Scientist: How does a nanobody grip a site where greasy helical side chains lie among charged residues and loop backbone? The target is an ArsR/SmtB family metalloregulator, a transcription factor from Pseudomonadota.

Target sequence: MNASDKLTELADMFHLMGDPTRLSILFACLDRARAVGELAVETGASASLVSHHLRLLRAARIVRAERRGRQIFYCAADAHIRDVLRDMVAHAGEPQVTVHDNSRPPAKPRRTRRKDVA

Starting nanobody: QLQLVESGGGLVQAGGSMRLSCAASGSVRNYLMGWHRQAPGKQRELVAAILISYTYYDDSVKGRFTISRDNTKNTVYLQMNSLKVEDTAVYYCARRRFSRRRYSYWGQGTQVTVSS

In silico complex, binder last:
Amino acid sequence: MNASDKLTELADMFHLMGDPTRLSILFACLDRARAVGELAVETGASASLVSHHLRLLRAARIVRAERRGRQIFYCAADAHIRDVLRDMVAHAGEPQVTVHDNSRPPAKPRRTRRKDVA
Amino acid sequence: QLQLVESGGGLVQAGGSMRLSCAASGSVRNYLMGWHRQAPGKQRELVAAILISYTYYDDSVKGRFTISRDNTKNTVYLQMNSLKVEDTAVYYCARRRFSRRRYSYWGQGTQVTVSS
């Protein structure tokens, strides 16, 4: 019950980050703080859509906002958020297993035709 | 089907610079693009990657190499400065997968040779 509630909360955090648009915004501001307009350019999304997603990400403490003069800049909430996402990129860059490990069931022995007559 | 063609490799003296290019037949926007290298007798290793504006570098190349891309030209670049003999390898451009249900696409590679 308490353990199940804690796992549900963690799963909700991962689900929130699992949206392609929210991931794009996260990677656009992972290394440095950026304003909504720059995030929109970097992600190819509208400023209004970026603002919407930033409200969700900030409420979940995945990003933080800081005011710099008349603009608000967004970045990863802390080093832990940055590290998880950086590690996932590094993981995806590891040497690949062969296509057969990933894309085909183990082949059953084919009945081969007798050697081609030609 | 996506094709990736690397260019810009060759022979360079240690301490020199070189820029590799990877021309893609399709979009590189919003994809994880990477440069990998393989030296003789070694496993292929990730050198640098770019996703949106996030960049990743192997520790051995941090501060010396810069990955970038031009989404309008569907081209990914690797600027290599302060080259060392240890950087000698075949360099491959890749559009990488995160999931087993998608393929990674690889170029044919370009040789970089750093002479002492």

Colleague: We can compare replacements, each made on the best design so far, the parent. All structures and binding changes here are computed, not measured. Numbering is sequential along each chain and follows no antibody scheme.

Scientist: Could R96->L in CDR3 give the binder a tighter hold?

Colleague: Yes, a much tighter predicted hold, and this becomes the parent. Arginine hydrogen-bonds to the backbone of target A92 and E94 and rests against target Q96. Leucine only grazes A92, but the binder resettles, bringing its Y56 against target R86 and V89. The benefit may come from that seating or from shedding a charge.

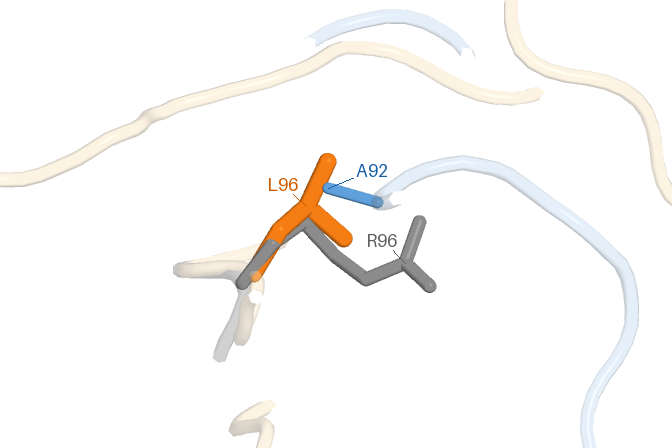
R96->L near target A92, with the old binder laid onto the new pose, the old side chain gray, the new orange and target residues blue. In every panel, a dashed line is a polar contact in that particular model; the text goes by what most predictions agree on, which may be fewer bonds.

Scientist: After Y54->D/Y56->F in CDR2, does it bind more or less avidly?

Colleague: Far less avidly, the prediction says. Binder Y54 lies against target F27, L30, D31, R86 and V89. Aspartate forms a salt bridge with R86 but gives up D31 and V89, while binder F56 loses target A90. Ion pairing probably cannot replace the ring's broad coverage, though either replacement may contribute.

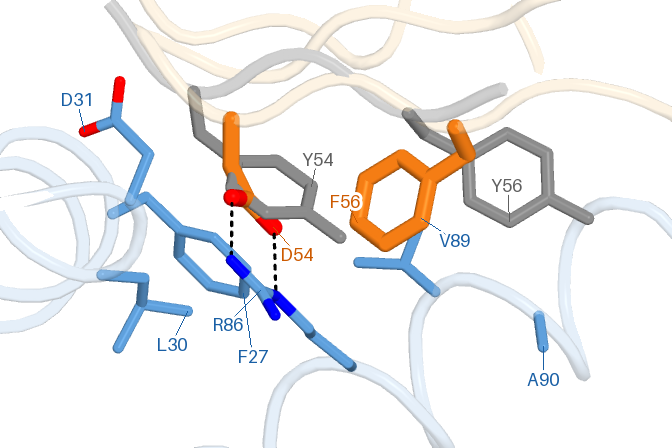
Y54->D/Y56->F beside target F27, L30, D31, R86, V89 and A90.

Scientist: Characterise the effect of Y54->F/R97->S.

Colleague: Favourable: predicted binding improves, and both are carried forward. Phenylalanine keeps tyrosine's neighbours, so the hydroxyl looks dispensable. Serine drops arginine's hydrogen bond to target Q96. Elsewhere, binder L32 meets target V89 and binder S53 bonds to target R34. Neither replacement can be credited alone.

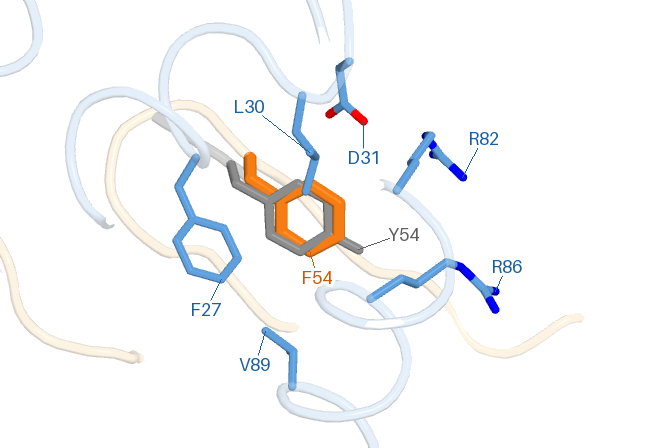
Y54->F among target F27, L30, D31, R86 and V89.

Scientist: True or false: A49->V/R100->L would boost affinity.

Colleague: False; predicted affinity goes down. Binder position 49 only skims target V89 either way, while L100 reaches target Q96, where arginine had no stable partner. The binder moves, losing the recent L32 and S53 contacts and its T55 backbone bond to target D31, which may outweigh the gain.

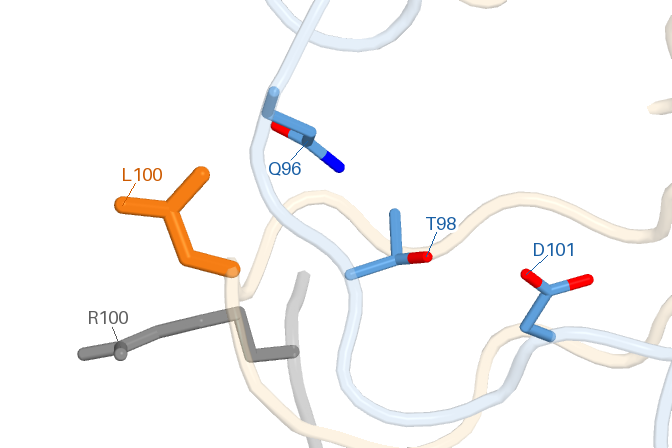
R100->L near target Q96, T98 and D101.

Scientist: Could R29->E/Y56->D/R100->H tighten the hold?

Colleague: No, the modelled hold is looser. Binder position 29 loses its faint contact with target V41 through G44, and position 100 stays unengaged. Aspartate at 56 pairs with target R86 but abandons V89 and A90. Losing that nonpolar contact is the likeliest cost.

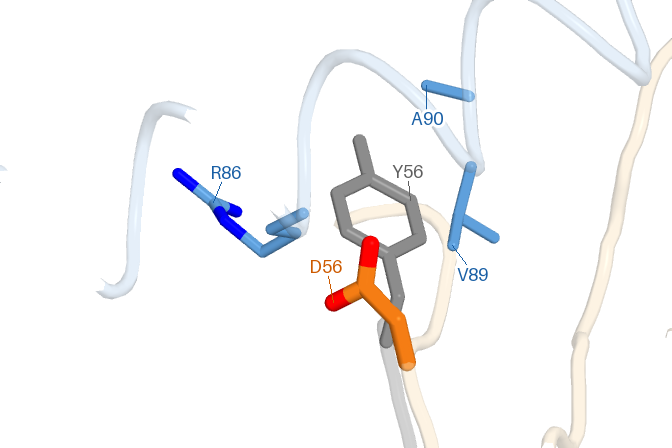
Y56->D beside target R86, V89 and A90.

Scientist: With I52->T/S53->Q, is binding more or less avid?

Colleague: Much less avid, by prediction. Isoleucine covers target S24, F27 and A28, whereas the smaller, polar threonine just brushes F27. Glutamine leans on target A28 and E42 but lacks serine's hydrogen bonds to the A28 backbone and target R34. Either loss could matter.

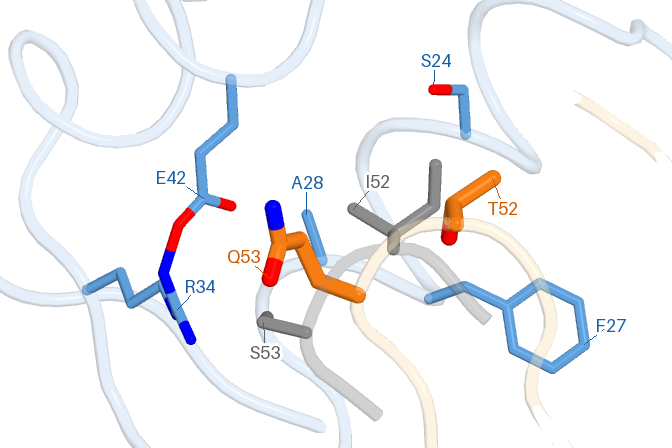
I52->T/S53->Q with target S24, F27, A28, R34 and E42.

Scientist: How would you characterise L51->I/S53->A/S104->D?

Colleague: Favourable: computed binding improves, making this the parent. Binder I51 stays against target F27, A53 trades serine's hydrogen bonds for nonpolar contact with target A28, and D104 loses slight contact with target Q96 and P106. As the binder adjusts, its F54 gains a backbone-to-backbone bond with F27, and its R101 bonds to the backbone of target H91 and A92. The credit belongs to the set.

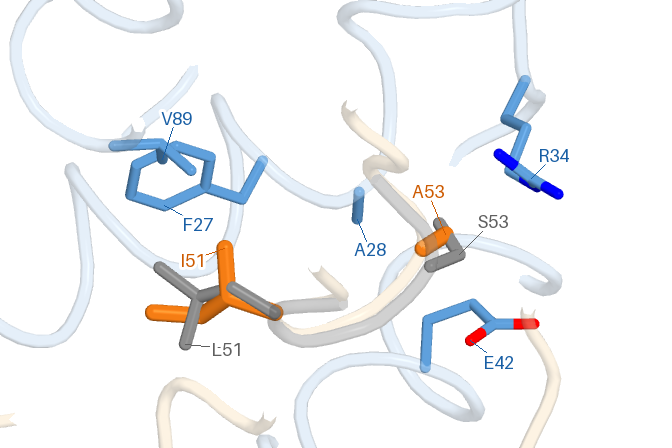
L51->I/S53->A near target F27, A28, R34 and E42.

Scientist: True or false: F54->W would raise affinity.

Colleague: False; expected affinity falls sharply. Tryptophan keeps most of phenylalanine's contacts and hydrogen-bonds to target D31. However, binder T55 loses its bonds to D31, and binder Y56 leaves target V89. The larger ring seems to unseat its neighbours.

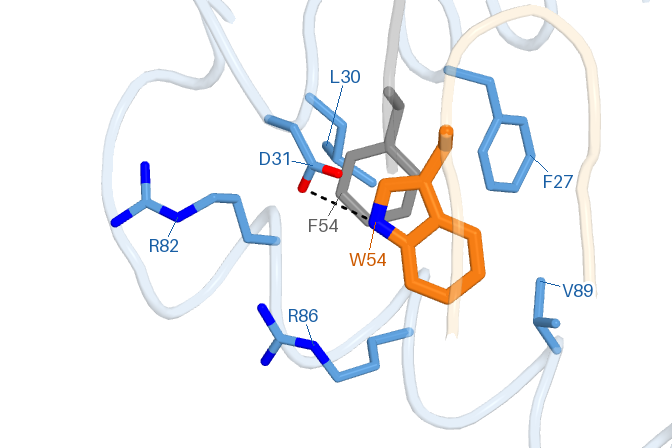
F54->W among target F27, L30, D31, R86 and V89.

Scientist: Could R101->H give a tighter hold?

Colleague: No, the predicted hold stays similar, and the parent stands. Histidine still rests on target Q96 but lacks arginine's bonds to the backbone of target H91, A92 and E94. Those bonds apparently add little overall, perhaps because water serves that backbone about as well.

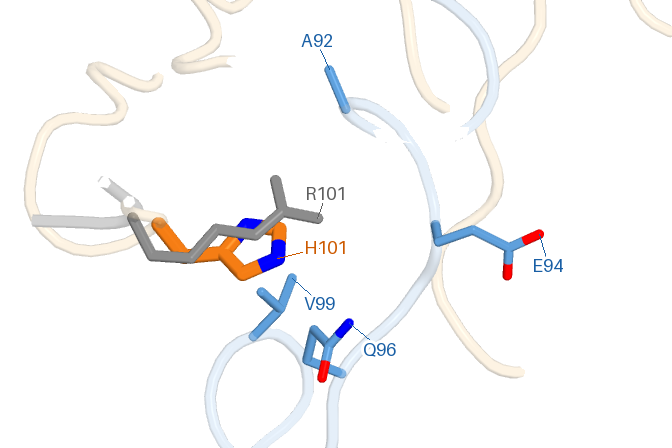
R101->H near target A92, E94 and Q96, with the old binder laid onto the new pose.

Scientist: After A53->Y, does it bind more or less avidly?

Colleague: Far less avidly in the model. Alanine touches only target A28, while tyrosine also reaches target R34 and E42, hydrogen-bonding to the latter. Yet the binder is displaced, losing a T55 bond to target D31 and its R101 bonds to target H91 and A92. I infer that bulk here disturbs the wider fit.

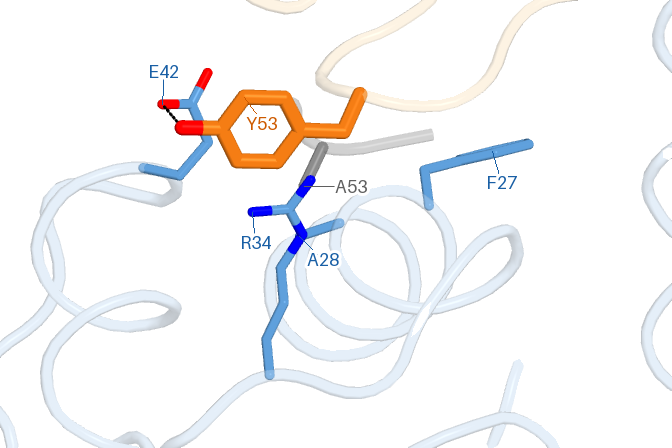
A53->Y beside target F27, A28, R34 and E42.

Scientist: Characterise what F54->W/Y56->D does to binding.

Colleague: Unfavourable: predicted binding suffers badly. Binder position 54 loses target D31 and its backbone bond with target F27. Aspartate scarcely reaches target R86, where tyrosine spanned R86, V89 and A90. The binder's framework residues H36 and L46 also let go of target G93. Tryptophan is already costly alone, so aspartate's share is unclear.

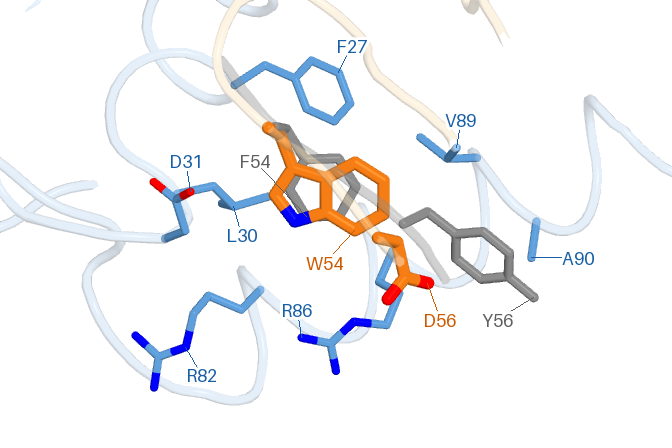
F54->W/Y56->D with target F27, L30, D31, R86, V89 and A90.

Scientist: True or false: L32->N/I52->L would boost affinity.

Colleague: False; computed affinity drops steeply. Leucine at 52 keeps isoleucine's partners, but polar asparagine only grazes target V89, which L32 covered. Binder Y56 loses V89 too, and new polar links to target E42 do not compensate. Uncovering V89 is a plausible cause, though altered branching at 52 may contribute.

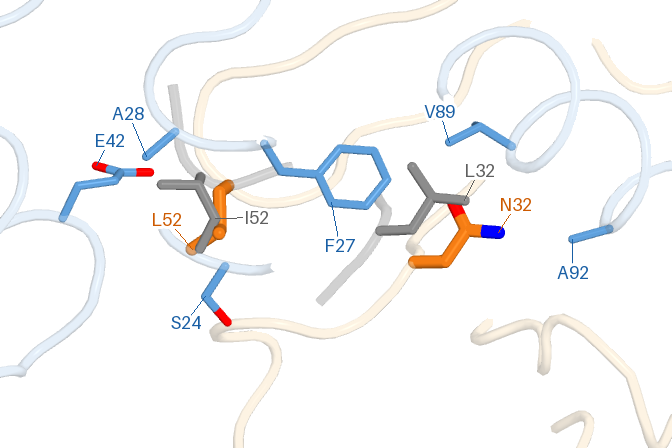
L32->N/I52->L near target S24, F27, A28, E42, V89 and A92.

Scientist: Could F98->L strengthen the hold?

Colleague: No, a looser hold is predicted. This CDR3 phenylalanine lies across target M88, V89 and A92, whereas leucine just brushes A92, and binder R101 loses contacts as well. Being greasy seems insufficient here without the ring's reach.

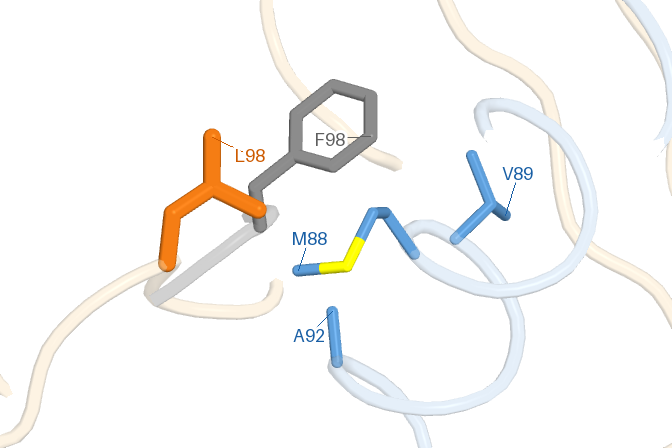
F98->L beside target M88, V89 and A92.

Scientist: After I51->K/T55->N/Y56->K, is binding more or less avid?

Colleague: Far less avid, as modelled. No reliable bound arrangement emerges, so the new contacts are unknown. In the parent, I51 touches target F27, T55 bonds to target D31, and Y56 covers target R86, V89 and A90. Lysines would plausibly suit neither the greasy surface nor the positive R86.

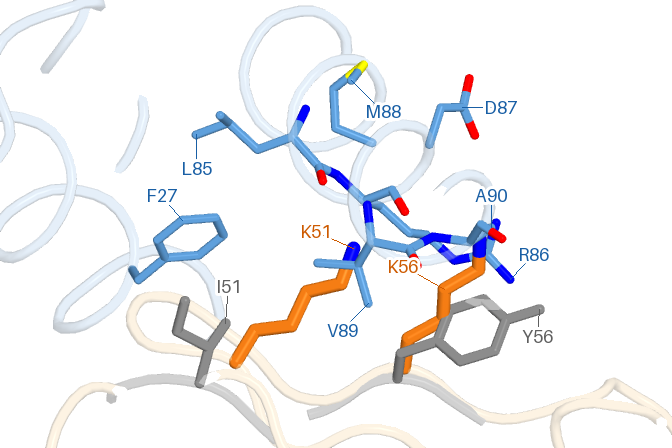
I51->K/Y56->K near target F27, R86, V89 and A90, with the variant laid onto the parent's pose.

Scientist: Characterise the effect of R29->H in CDR1.

Colleague: Neutral: predicted binding is essentially unaltered, and the parent keeps arginine. A hydrogen bond to the backbone of target V41 gives way to one with the backbone of target E42, apparently an even trade.

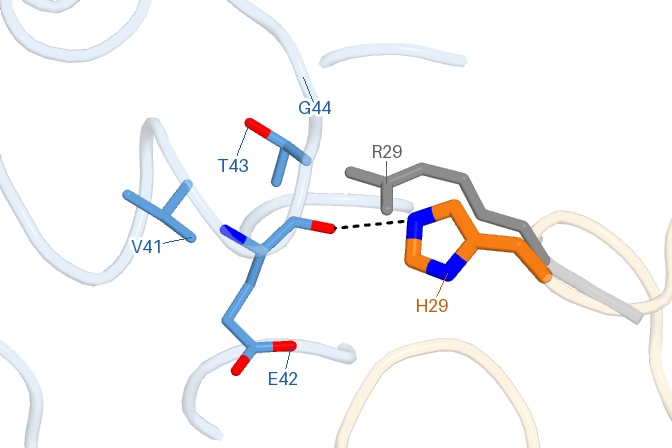
R29->H beside target V41, E42, T43 and G44.

Scientist: True or false: N30->R/L32->G/T55->S would increase affinity.

Colleague: False; modelled affinity goes far down. Arginine bonds to the backbone of target T43, which asparagine only skimmed. But glycine has no side chain to cover target V89, and serine retains only the backbone bond to target D31. Binder F54 also loses V89, and binder F98 loses target M88. Thinner nonpolar packing may be responsible, even though binder I51 now reaches V89.

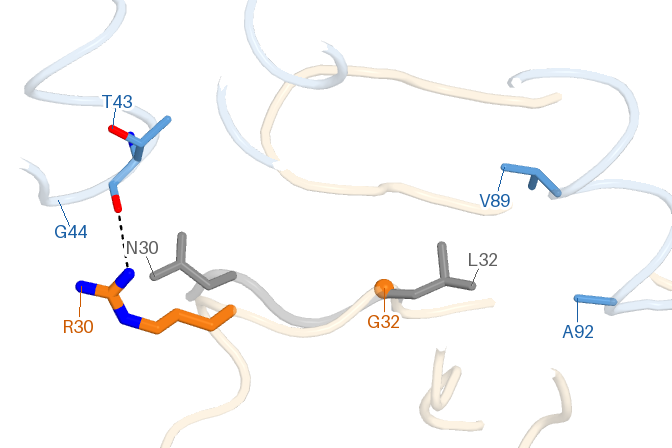
N30->R/L32->G near target T43, G44, V89 and A92.

Scientist: Could F54->M give a tighter hold?

Colleague: No, the computed hold is looser. Methionine retains target F27, L30, R86 and V89 but loses D31, and binder Y56 slips off R86. A flexible chain probably fills this space less well than a flat ring.

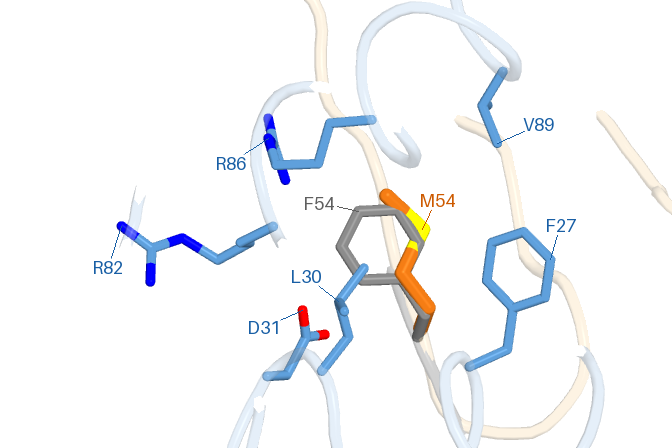
F54->M among target F27, L30, D31, R86 and V89.

Scientist: With L32->V/F54->D/R101->H, does it bind more or less avidly?

Colleague: Much less avidly, by prediction, and it sits in a different orientation. Valine still meets target V89, while histidine merely grazes target A92 and E94. Aspartate forms a salt bridge with target R86 but loses D31 and V89. Since R101->H alone is neutral, suspicion falls mainly on the missing ring, although valine is untested alone.

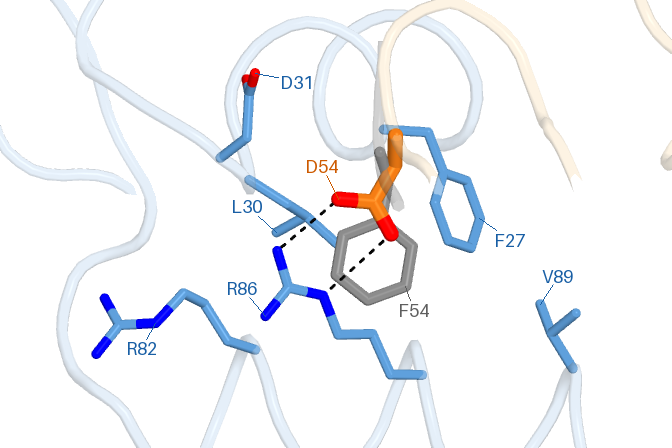
F54->D among target F27, L30, D31, R86 and V89.

Scientist: How would you characterise L96->E?

Colleague: Unfavourable: predicted binding suffers greatly. Leucine lightly touches target A92 and G93, and glutamate only A92. Binder H36 and R101 lose bonds to that stretch of target backbone. The direct contacts explain little, but both arginine and glutamate fare far worse than leucine, suggesting that this position tolerates charge poorly.

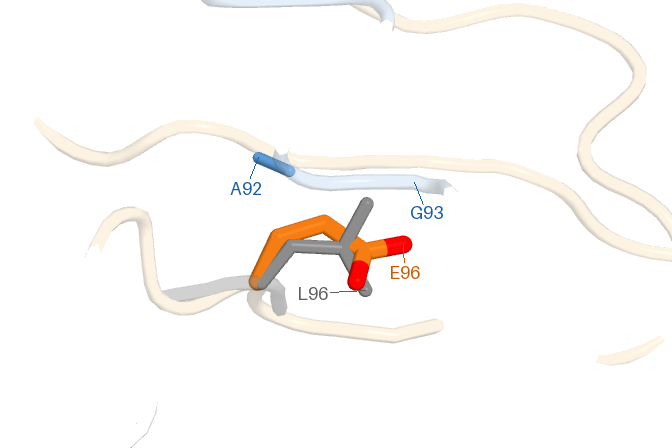
L96->E beside target A92 and G93.

Scientist: Which design comes out best overall?

Colleague: The one carrying L51->I/S53->A/Y54->F/R96->L/R97->S/S104->D. It is predicted to bind far better than the start, with a confidently modelled interface.

Its sequence: QLQLVESGGGLVQAGGSMRLSCAASGSVRNYLMGWHRQAPGKQRELVAAIIIAFTYYDDSVKGRFTISRDNTKNTVYLQMNSLKVEDTAVYYCARLSFSRRRYDYWGQGTQVTVSS

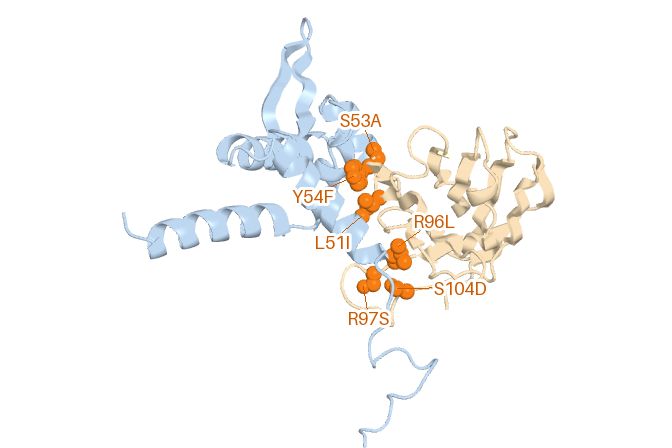
The whole final complex, with the target pale blue, the binder pale orange and side chains that differ from the start as orange spheres.

Scientist: What does this target want from a binder?

Colleague: The predictions favour well-fitted nonpolar cover over target F27 and V89, much of it from CDR2. That means aliphatic side chains at binder positions 51 and 52, a small residue at 53, phenylalanine at 54 and tyrosine at 56, with T55 bonding to target D31. Binder L32 and an aromatic F98 complete the cover around V89, and uncharged leucine suits position 96. Single replacements support the preferences at 53, 54, 96 and 98, while the others rest on combined changes. Binder positions 29 and 101 accept either arginine or histidine.

The predictions disfavour oversized rings at binder 53 and 54, charge at 96, lost nonpolar contact at 32, 52 or 98, and trading a ring at 54 or 56 for a salt bridge with target R86.